A phenylalanine on a loop, just ahead of a beta strand, is our landmark on ribosome-binding factor A from Vulcanimicrobiota bacterium. The site around it spans a small stretch of sheet and the flanking helices, and we approach it with a 92-residue minibinder.

Here is the target: MKAQRLARIDHEIQRILSILITQELKDPRLGFTTVTRAEVTDDLRFCKVHVSVIGDRHAARQTLDALENAKGFLRGELGHRIDLRYTPELLFEEDRSVERAIELARTMREDAMRRAPAPPVEESQDARTNEDG

And here is the starting design: SRVMELAKELHEAVKKRDKKKFLKTFKELVKVGGVDEDEVKSRLNEVIRLLESEGDDFVELLQSGHFLIKILLYLIEEEKEEKKKKEKEANQ

Modelled complex:
Amino acid sequence: MKAQRLARIDHEIQRILSILITQELKDPRLGFTTVTRAEVTDDLRFCKVHVSVIGDRHAARQTLDALENAKGFLRGELGHRIDLRYTPELLFEEDRSVERAIELARTMREDAMRRAPAPPVEESQDARTNEDG
Amino acid sequence: SRVMELAKELHEAVKKRDKKKFLKTFKELVKVGGVDEDEVKSRLNEVIRLLESEGDDFVELLQSGHFLIKILLYLIEEEKEEKKKKEKEANQ
Repeated sequence: MKAQRLARIDHEIQRILSILITQELKDPRLGFTTVTRAEVTDDLRFCKVHVSVIGDRHAARQTLDALENAKGFLRGELGHRIDLRYTPELLFEEDRSVERAIELARTMREDAMRRAPAPPVEESQDARTNEDG
Repeated sequence: SRVMELAKELHEAVKKRDKKKFLKTFKELVKVGGVDEDEVKSRLNEVIRLLESEGDDFVELLQSGHFLIKILLYLIEEEKEEKKKKEKEANQ
């Protein structure tokens, strides 16, 4: 139960912050930013918010600076929308796991291109459907 | 660069749910980048599906679009590196 509750809180924070960043903040530095994961601590005091940025290293730095400057506003708005007695402090980190996953897939694809036809298209019964965490 | 300008336009089209602009910009980006559209076909189709739906999947749309753009930019860079490698081999 504790782990399921934390996962639900993580997903709700990710959802709310995604909406706030894309629709309510009007900072152009945030226009290429996507919240990829939220990870709240067990005591609910802190939430690590992972963000992916399209652009070079300068754009990523500017984005993280903009998020830090907006974190008070974002935390306040999160507190109004999430059903928690204490709203966690937000800690923003750049997420480069998408780049790493792409690099892994490229390596596997290069091996496949040498030996065999492309693997079957994804037909996963992972019908979890990305509805709920 | 022209690639990054198109990537920005593609991202904006996703945010605005503008399917026509999305498809036009996608076609131009793969052409300019020298990428085979089939390499991203399933992800492209997922973004199109989400663009055609109305409502509660905006976060999923943003994530899917963002991932598609990241993959495209990676493939475009990979194509540039392969071209440079072949040019070096030809100049030996």

Every structure and outcome we discuss is a computed prediction, and none comes from an experiment.

Our landmark is the target's Phe32, which meets the binder's first helix. Most other contacts come from the binder's fourth helix, which crosses the target's strands at Thr34 and Ser52, passes Ile54, and reaches the helix bearing Val98, Glu99, Ile102 and Arg106. Each trial mutates the binder, starting from the best design so far, and is judged against that design.

## Trial 1: Positions 67 and 75

We begin in the fourth helix, changing phenylalanine 67 to methionine and leucine 75 to glutamine. Phe67 rests against the target's Val98, while Leu75 has no lasting contact. The modelled interface is essentially unchanged, so we keep the starting design. Met67 still reaches Val98, suggesting that this contact needs no aromatic ring.

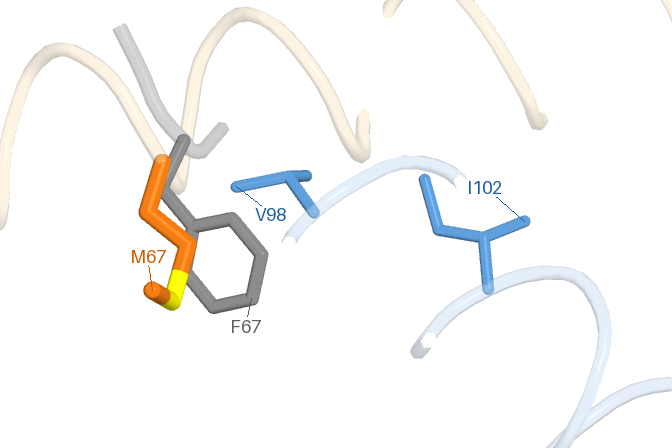
Phenylalanine 67 to methionine, with the old side chain gray, the new one orange, and the target's Val98 and Ile102 blue. Each close-up shows one of several predicted models, with close polar atoms joined by dashes; only those that persist from model to model count as bonds in the text.

## Trial 2: Positions 63 and 66

Next come glutamine 63 to leucine and histidine 66 to arginine. Gln63 grazes the target around Thr36. His66 nestles among the target's Thr34, Ser52, Val53 and Ile54, hydrogen bonding to the threonine and serine. The modelled interface deteriorates sharply, and the binder can no longer be placed reliably. Arginine may be too long for the histidine's niche, though we cannot separate the mutations.

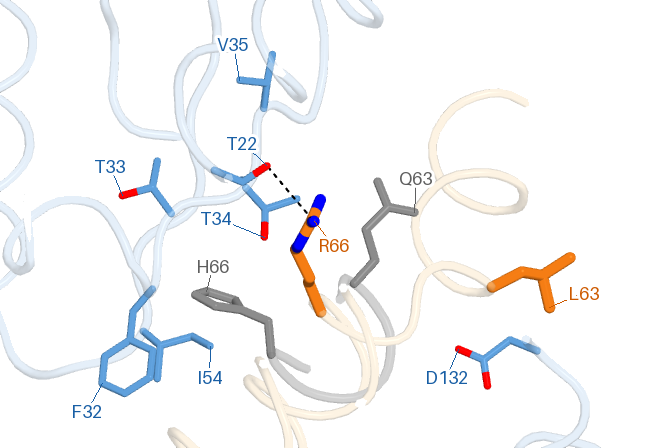
Histidine 66 to arginine and glutamine 63 to leucine, with target residues including Phe32, Thr34 and Ile54.

## Trial 3: Position 69

What about isoleucine 69 to phenylalanine, where the binder leans on the target's Ile54? Here the modelled interface deteriorates. Phe69 keeps that contact, but the binder shifts and brings its Leu73 onto Ile54 too. The ring probably needs more room than the original arrangement offers.

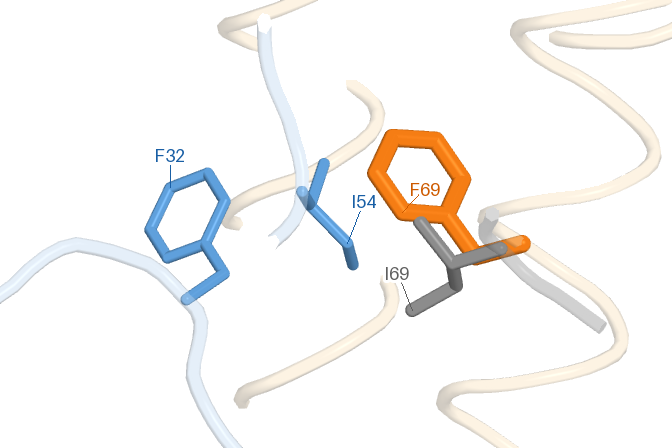
Isoleucine 69 to phenylalanine beside the target's Ile54, with the old binder superimposed on the new pose.

## Trial 4: Position 8

In the first helix, we take lysine 8 to glutamate, reversing a charge that lies against the target's Phe32. The modelled interface holds steady. Glu8 touches the same ring, so the contact seems to depend on the side chain's carbon atoms more than its charge.

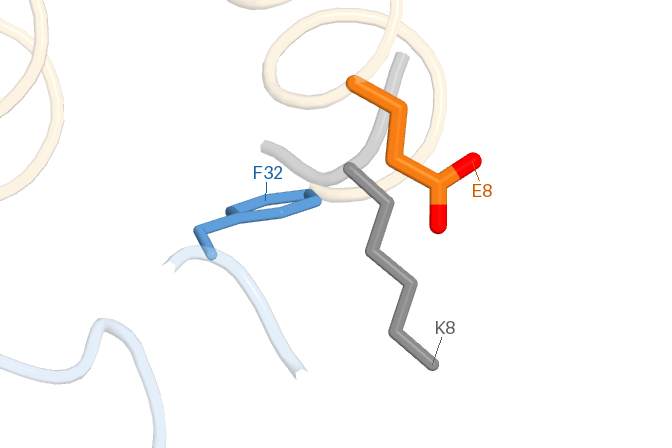
Lysine 8 to glutamate next to the target's Phe32.

## Trial 5: Positions 11 and 75

Now we pair histidine 11 to arginine with leucine 75 to threonine. His11 sits against the target's Phe32 and hydrogen bonds to the Gly31 backbone; Leu75 has no regular partner. We see a large deterioration in the modelled interface, with no dependable pose. Since position 75 accepts glutamine, losing the histidine is the likelier cause, though threonine could also weaken the helix.

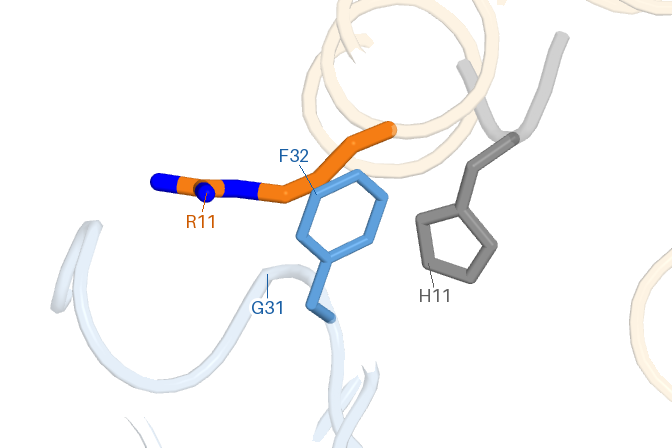
Histidine 11 to arginine, overlaid on the earlier pose, with the target's Gly31 and Phe32.

## Trial 6: Positions 66 and 73

This trial combines histidine 66 to glutamate with leucine 73 to valine. His66 bonds to the target's strands, and Leu73 just brushes its Ile54. The modelled interface deteriorates. The binder adopts a different pose, in which neither new residue keeps hold of the target. Plausibly, a carboxylate cannot replace a ring that both packs and hydrogen bonds, although the valine may contribute.

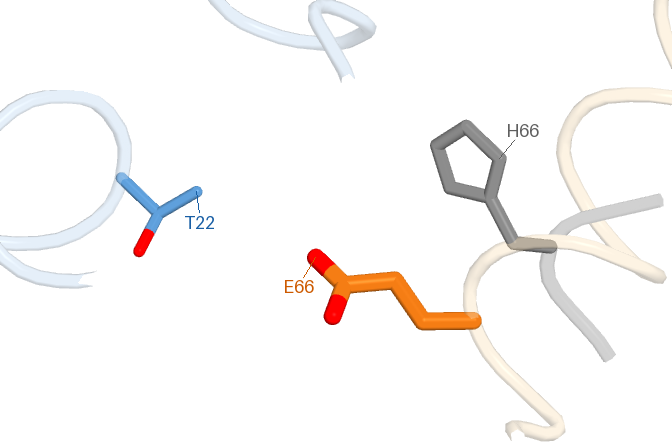
Histidine 66 to glutamate with the target's Thr22, the old binder superimposed on the new pose.

## Trial 7: Positions 8 and 74

Consider lysine 8 to leucine together with tyrosine 74 to asparagine. Lys8 touches the target's Phe32, while Tyr74 lies on its Ile102 and Arg106, hydrogen bonding to the latter. Little changes in the quality of the modelled interface. Leu8 keeps Phe32 and Asn74 keeps Ile102, but Arg106 loses its contacts with position 74 and its packing with the binder's Glu78. Those contacts appear dispensable.

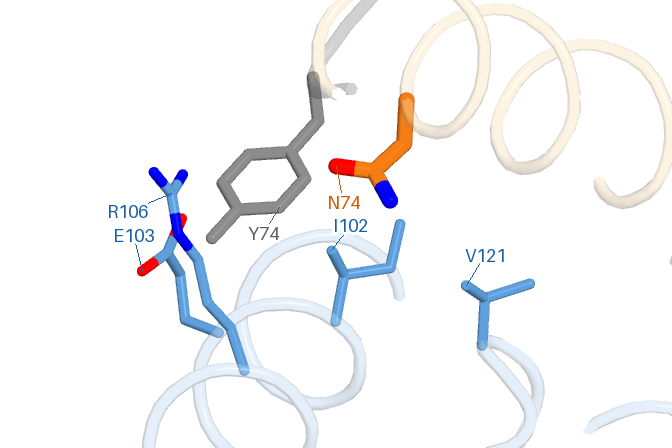
Tyrosine 74 to asparagine near the target's Ile102, Glu103 and Arg106.

## Trial 8: Positions 8 and 70

We change lysine 8 to valine, again beside the target's Phe32, and lysine 70 to methionine. Lys70 lies along the target's Val98, bonds to the Val53 backbone and forms a salt bridge with Glu99. The modelled interface deteriorates severely. Val8 retains Phe32, and Met70 touches Ile54 and Val98, but the polar links vanish and the pose shifts. Given the tolerance at position 8, suspicion falls on losing Lys70's charged tip.

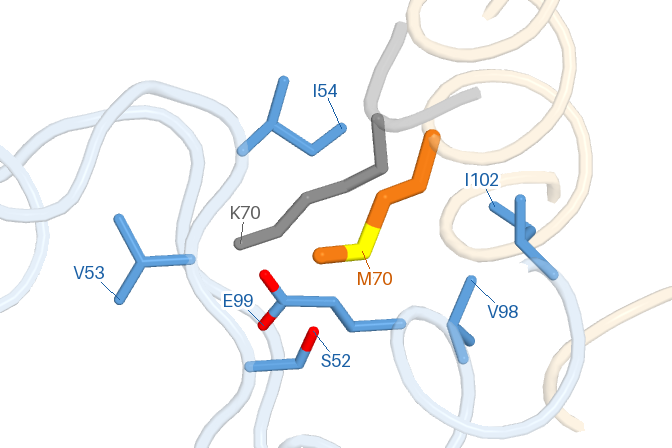
Lysine 70 to methionine among the target's Val53, Ile54, Val98 and Glu99.

## Trial 9: Position 74

Tyrosine 74 to phenylalanine removes only a hydroxyl, from a residue that hydrogen bonds to the target's Arg106. The modelled interface fares about the same. The ring still covers Ile102 and Arg106, so the missing bond apparently adds little.

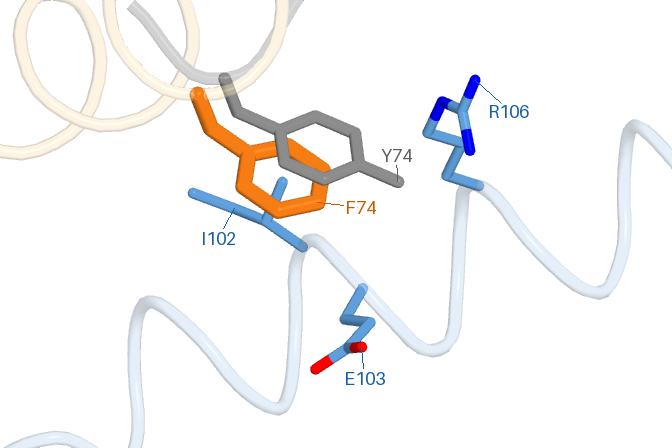
Tyrosine 74 to phenylalanine with the target's Ile102, Glu103 and Arg106.

## Trial 10: Position 73

Now take leucine 73 to glutamate, at a position that only skims the target's Ile54. The modelled interface deteriorates dramatically, and no trustworthy pose emerges. So faint a contact hardly explains this. Perhaps a charge is costly beside the hydrophobic patch, or perhaps the leucine supports the binder's own fold.

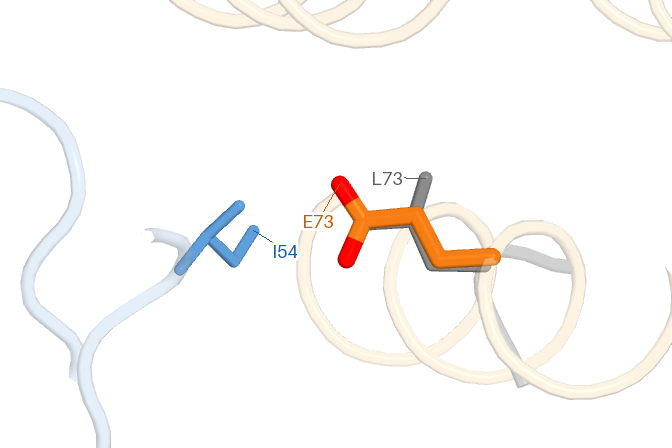
Leucine 73 to glutamate, overlaid on the earlier pose, beside the target's Ile54.

## Trial 11: Position 78

With glutamate 78 to lysine, we reverse the binder's half of a salt bridge to the target's Arg106. This leaves the modelled interface about level. Lys78 still lies against the arginine, and the bridge is probably worth little, as is common for charge pairs exposed to water.

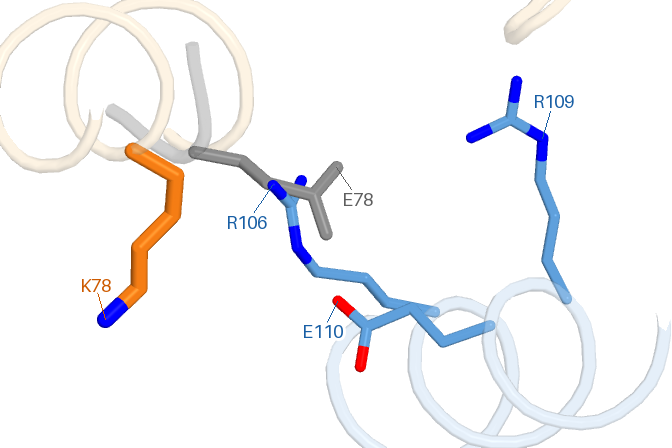
Glutamate 78 to lysine near the target's Arg106, Arg109 and Glu110.

## Trial 12: Position 73

We return to the light contact with the target's Ile54, changing leucine 73 to methionine. The modelled interface neither improves nor deteriorates appreciably. Met73 brushes Ile54 just as lightly. Set beside the glutamate result, this suggests that a sizeable nonpolar side chain suits the position.

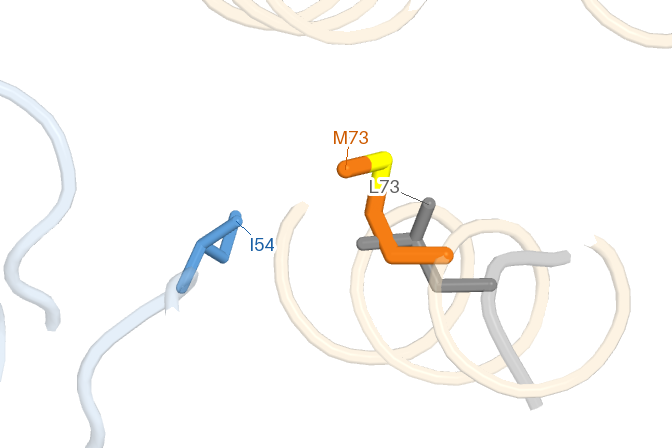
Leucine 73 to methionine beside the target's Ile54.

## Trial 13: Position 58

Phenylalanine 58 to tyrosine adds a hydroxyl to a ring resting on the target's Gln23. We find no real difference in the modelled interface. Tyr58 makes the same contact, and its hydroxyl seems to find no partner. The starting design remains the best design so far.

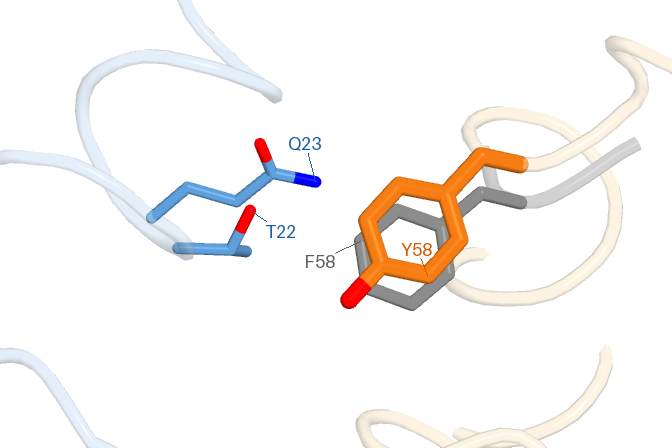
Phenylalanine 58 to tyrosine with the target's Thr22 and Gln23.

## Trial 14: Positions 11 and 63

Here we combine histidine 11 to tryptophan with glutamine 63 to arginine. His11 engages the target's Gly31 and Phe32, while Gln63 hovers by its Gln14 and the strand from Thr34 to Thr36. The modelled interface improves, and we carry both mutations forward.

Trp11 preserves the Gly31 backbone bond and the Phe32 contact while extending to Thr34, and Arg63 settles against Thr36. The binder's His66 trades its bond to Thr34 for one to the Phe32 backbone, and its Glu78 stops packing against Arg106. Tryptophan offers a ring NH, as histidine does, on a broader surface. That may explain the gain, but either mutation could be responsible.

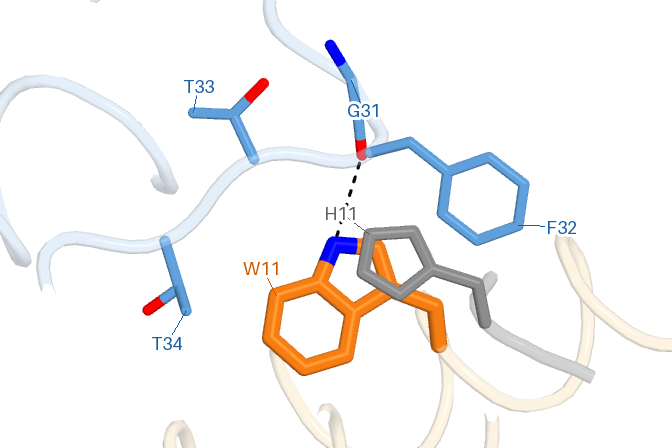
Histidine 11 to tryptophan alongside the target's Gly31, Phe32, Thr33 and Thr34.

## Trial 15: Positions 39 and 66

On this new background, we try glutamate 39 to tyrosine and histidine 66 to serine. Glu39, in the third helix, now only grazes the target's Arg114, whereas His66 bonds to its Phe32 and Ser52. The result is a deterioration of the modelled interface. Tyr39 finds no stable partner, Ser66 touches only Thr34, and the binder's Trp11 loses that threonine. Serine is probably too small to span the histidine's niche, though it is not tested alone.

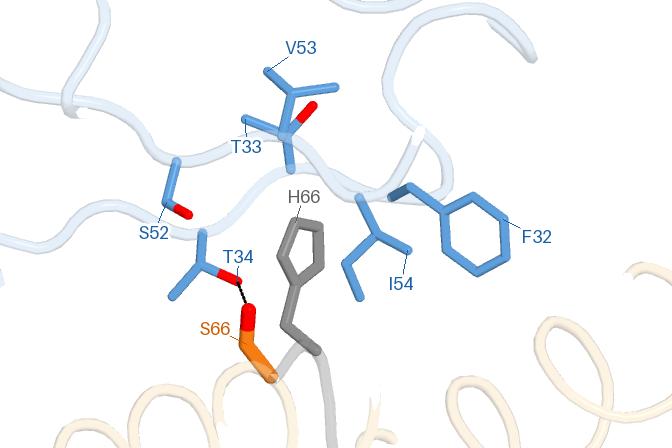
Histidine 66 to serine with target residues including Phe32, Thr34, Ser52 and Ile54.

## Trial 16: Position 63

Next is arginine 63 to isoleucine, where the binder meets the target's Thr36. The modelled interface improves, making this the best design so far. Ile63 keeps Thr36, which the binder's Phe67 now also reaches. The binder's His66 gains a bond to the Ser52 backbone, while its Phe58 loses a contact with Ile19. A compact, branched side chain may fit the threonine's methyl group better and let its neighbours settle against the strands.

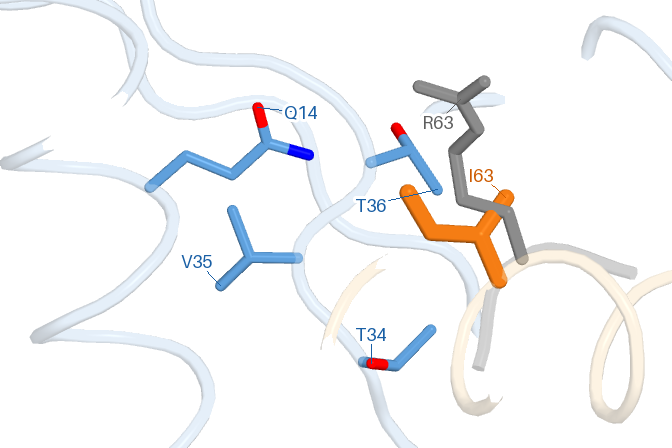
Arginine 63 to isoleucine facing the target's Gln14, Thr34, Val35 and Thr36.

## Trial 17: Position 4

Methionine 4 to phenylalanine puts a ring where the first helix already touches the target's Phe32. The modelled interface stays much as it is, and we retain methionine. Phe4 makes the same contact, with no evident benefit from pairing aromatic rings.

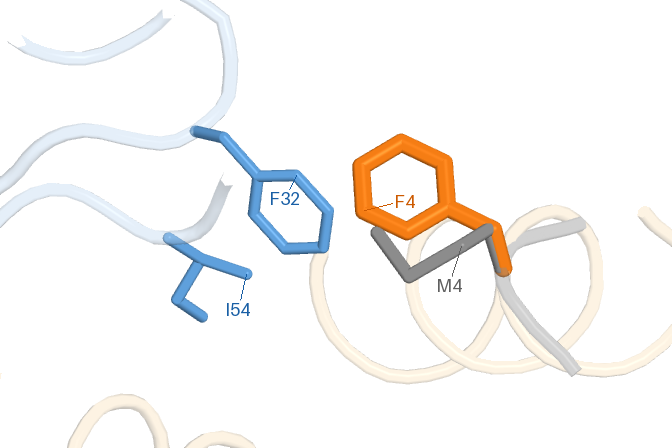
Methionine 4 to phenylalanine near the target's Phe32 and Ile54.

## Trial 18: Positions 70 and 92

We now make lysine 70 to alanine and glutamine 92 to asparagine. Lys70 has polar links to the target's Ser52, Val53 and Glu99 and lies against Ile54 and Val98; Gln92, at the binder's end, has no persistent contact. The modelled interface deteriorates. Ala70 keeps only Ile54, the pose shifts, and the binder's His66 loses its bonds to the target backbone while regaining one to Thr34. The lysine may help hold its neighbours in register.

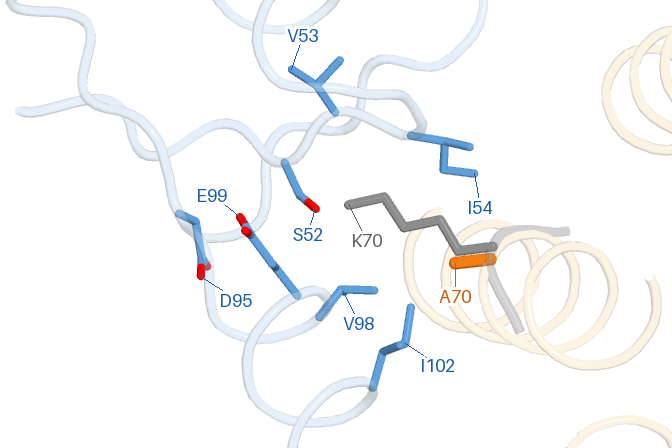
Lysine 70 to alanine among the target's Ser52, Val53, Ile54, Val98 and Glu99.

## Trial 19: Positions 27 and 70

This time lysine 27 to glutamate accompanies lysine 70 to alanine. Lys27, in the second helix, has no steady partner on the target, while Lys70 links the target's strand to Glu99. Again the modelled interface deteriorates. Glu27 stays unengaged, Ala70 makes only glancing contacts, and the binder's His66 loses its bond to Phe32. With different companions giving similar results, the missing Lys70 is the likely cause.

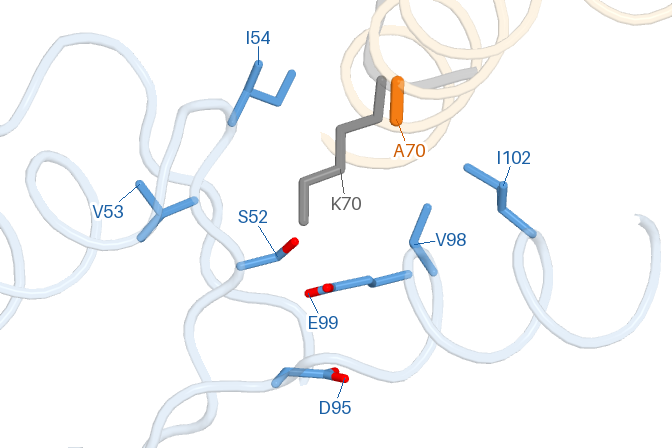
Lysine 70 to alanine with target residues including Ile54, Val98, Glu99 and Ile102.

## What this target wants

The best design overall comes from trial 16 and carries histidine 11 to tryptophan and glutamine 63 to isoleucine. Its modelled interface is greatly improved over the start and is predicted with confidence.

Here is its sequence: SRVMELAKELWEAVKKRDKKKFLKTFKELVKVGGVDEDEVKSRLNEVIRLLESEGDDFVELLISGHFLIKILLYLIEEEKEEKKKKEKEANQ

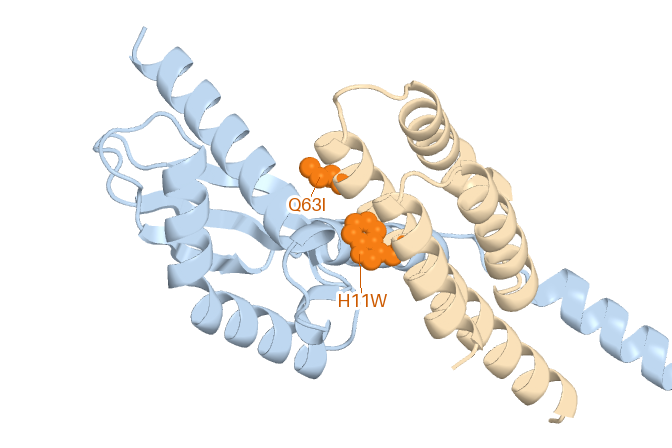
The whole final complex, with the target pale blue, the binder pale orange, and the binder's Trp11 and Ile63 as orange spheres.

The predictions favor a binder anchored on the target's strands and the Phe32 loop. At binder position 11, they favor a ring that can hydrogen bond to the Gly31 backbone, with tryptophan also covering Thr34, though its separate benefit is untested. At 63, they prefer isoleucine to arginine against Thr36. Histidine at 66 appears to supply both fit and hydrogen bonds near Ser52, and lysine at 70 the reach and charge to join the Val53 backbone to Glu99.

Around that core, the predictions favor isoleucine over phenylalanine at binder position 69, and leucine or methionine at 73. Positions 4, 8, 58, 67, 74 and 78 accept some substitutions without gain. What they argue against is crowding the target's Ile54, placing a negative charge at binder position 73, or giving up His66 or Lys70: every variant lacking either has a poorer modelled interface.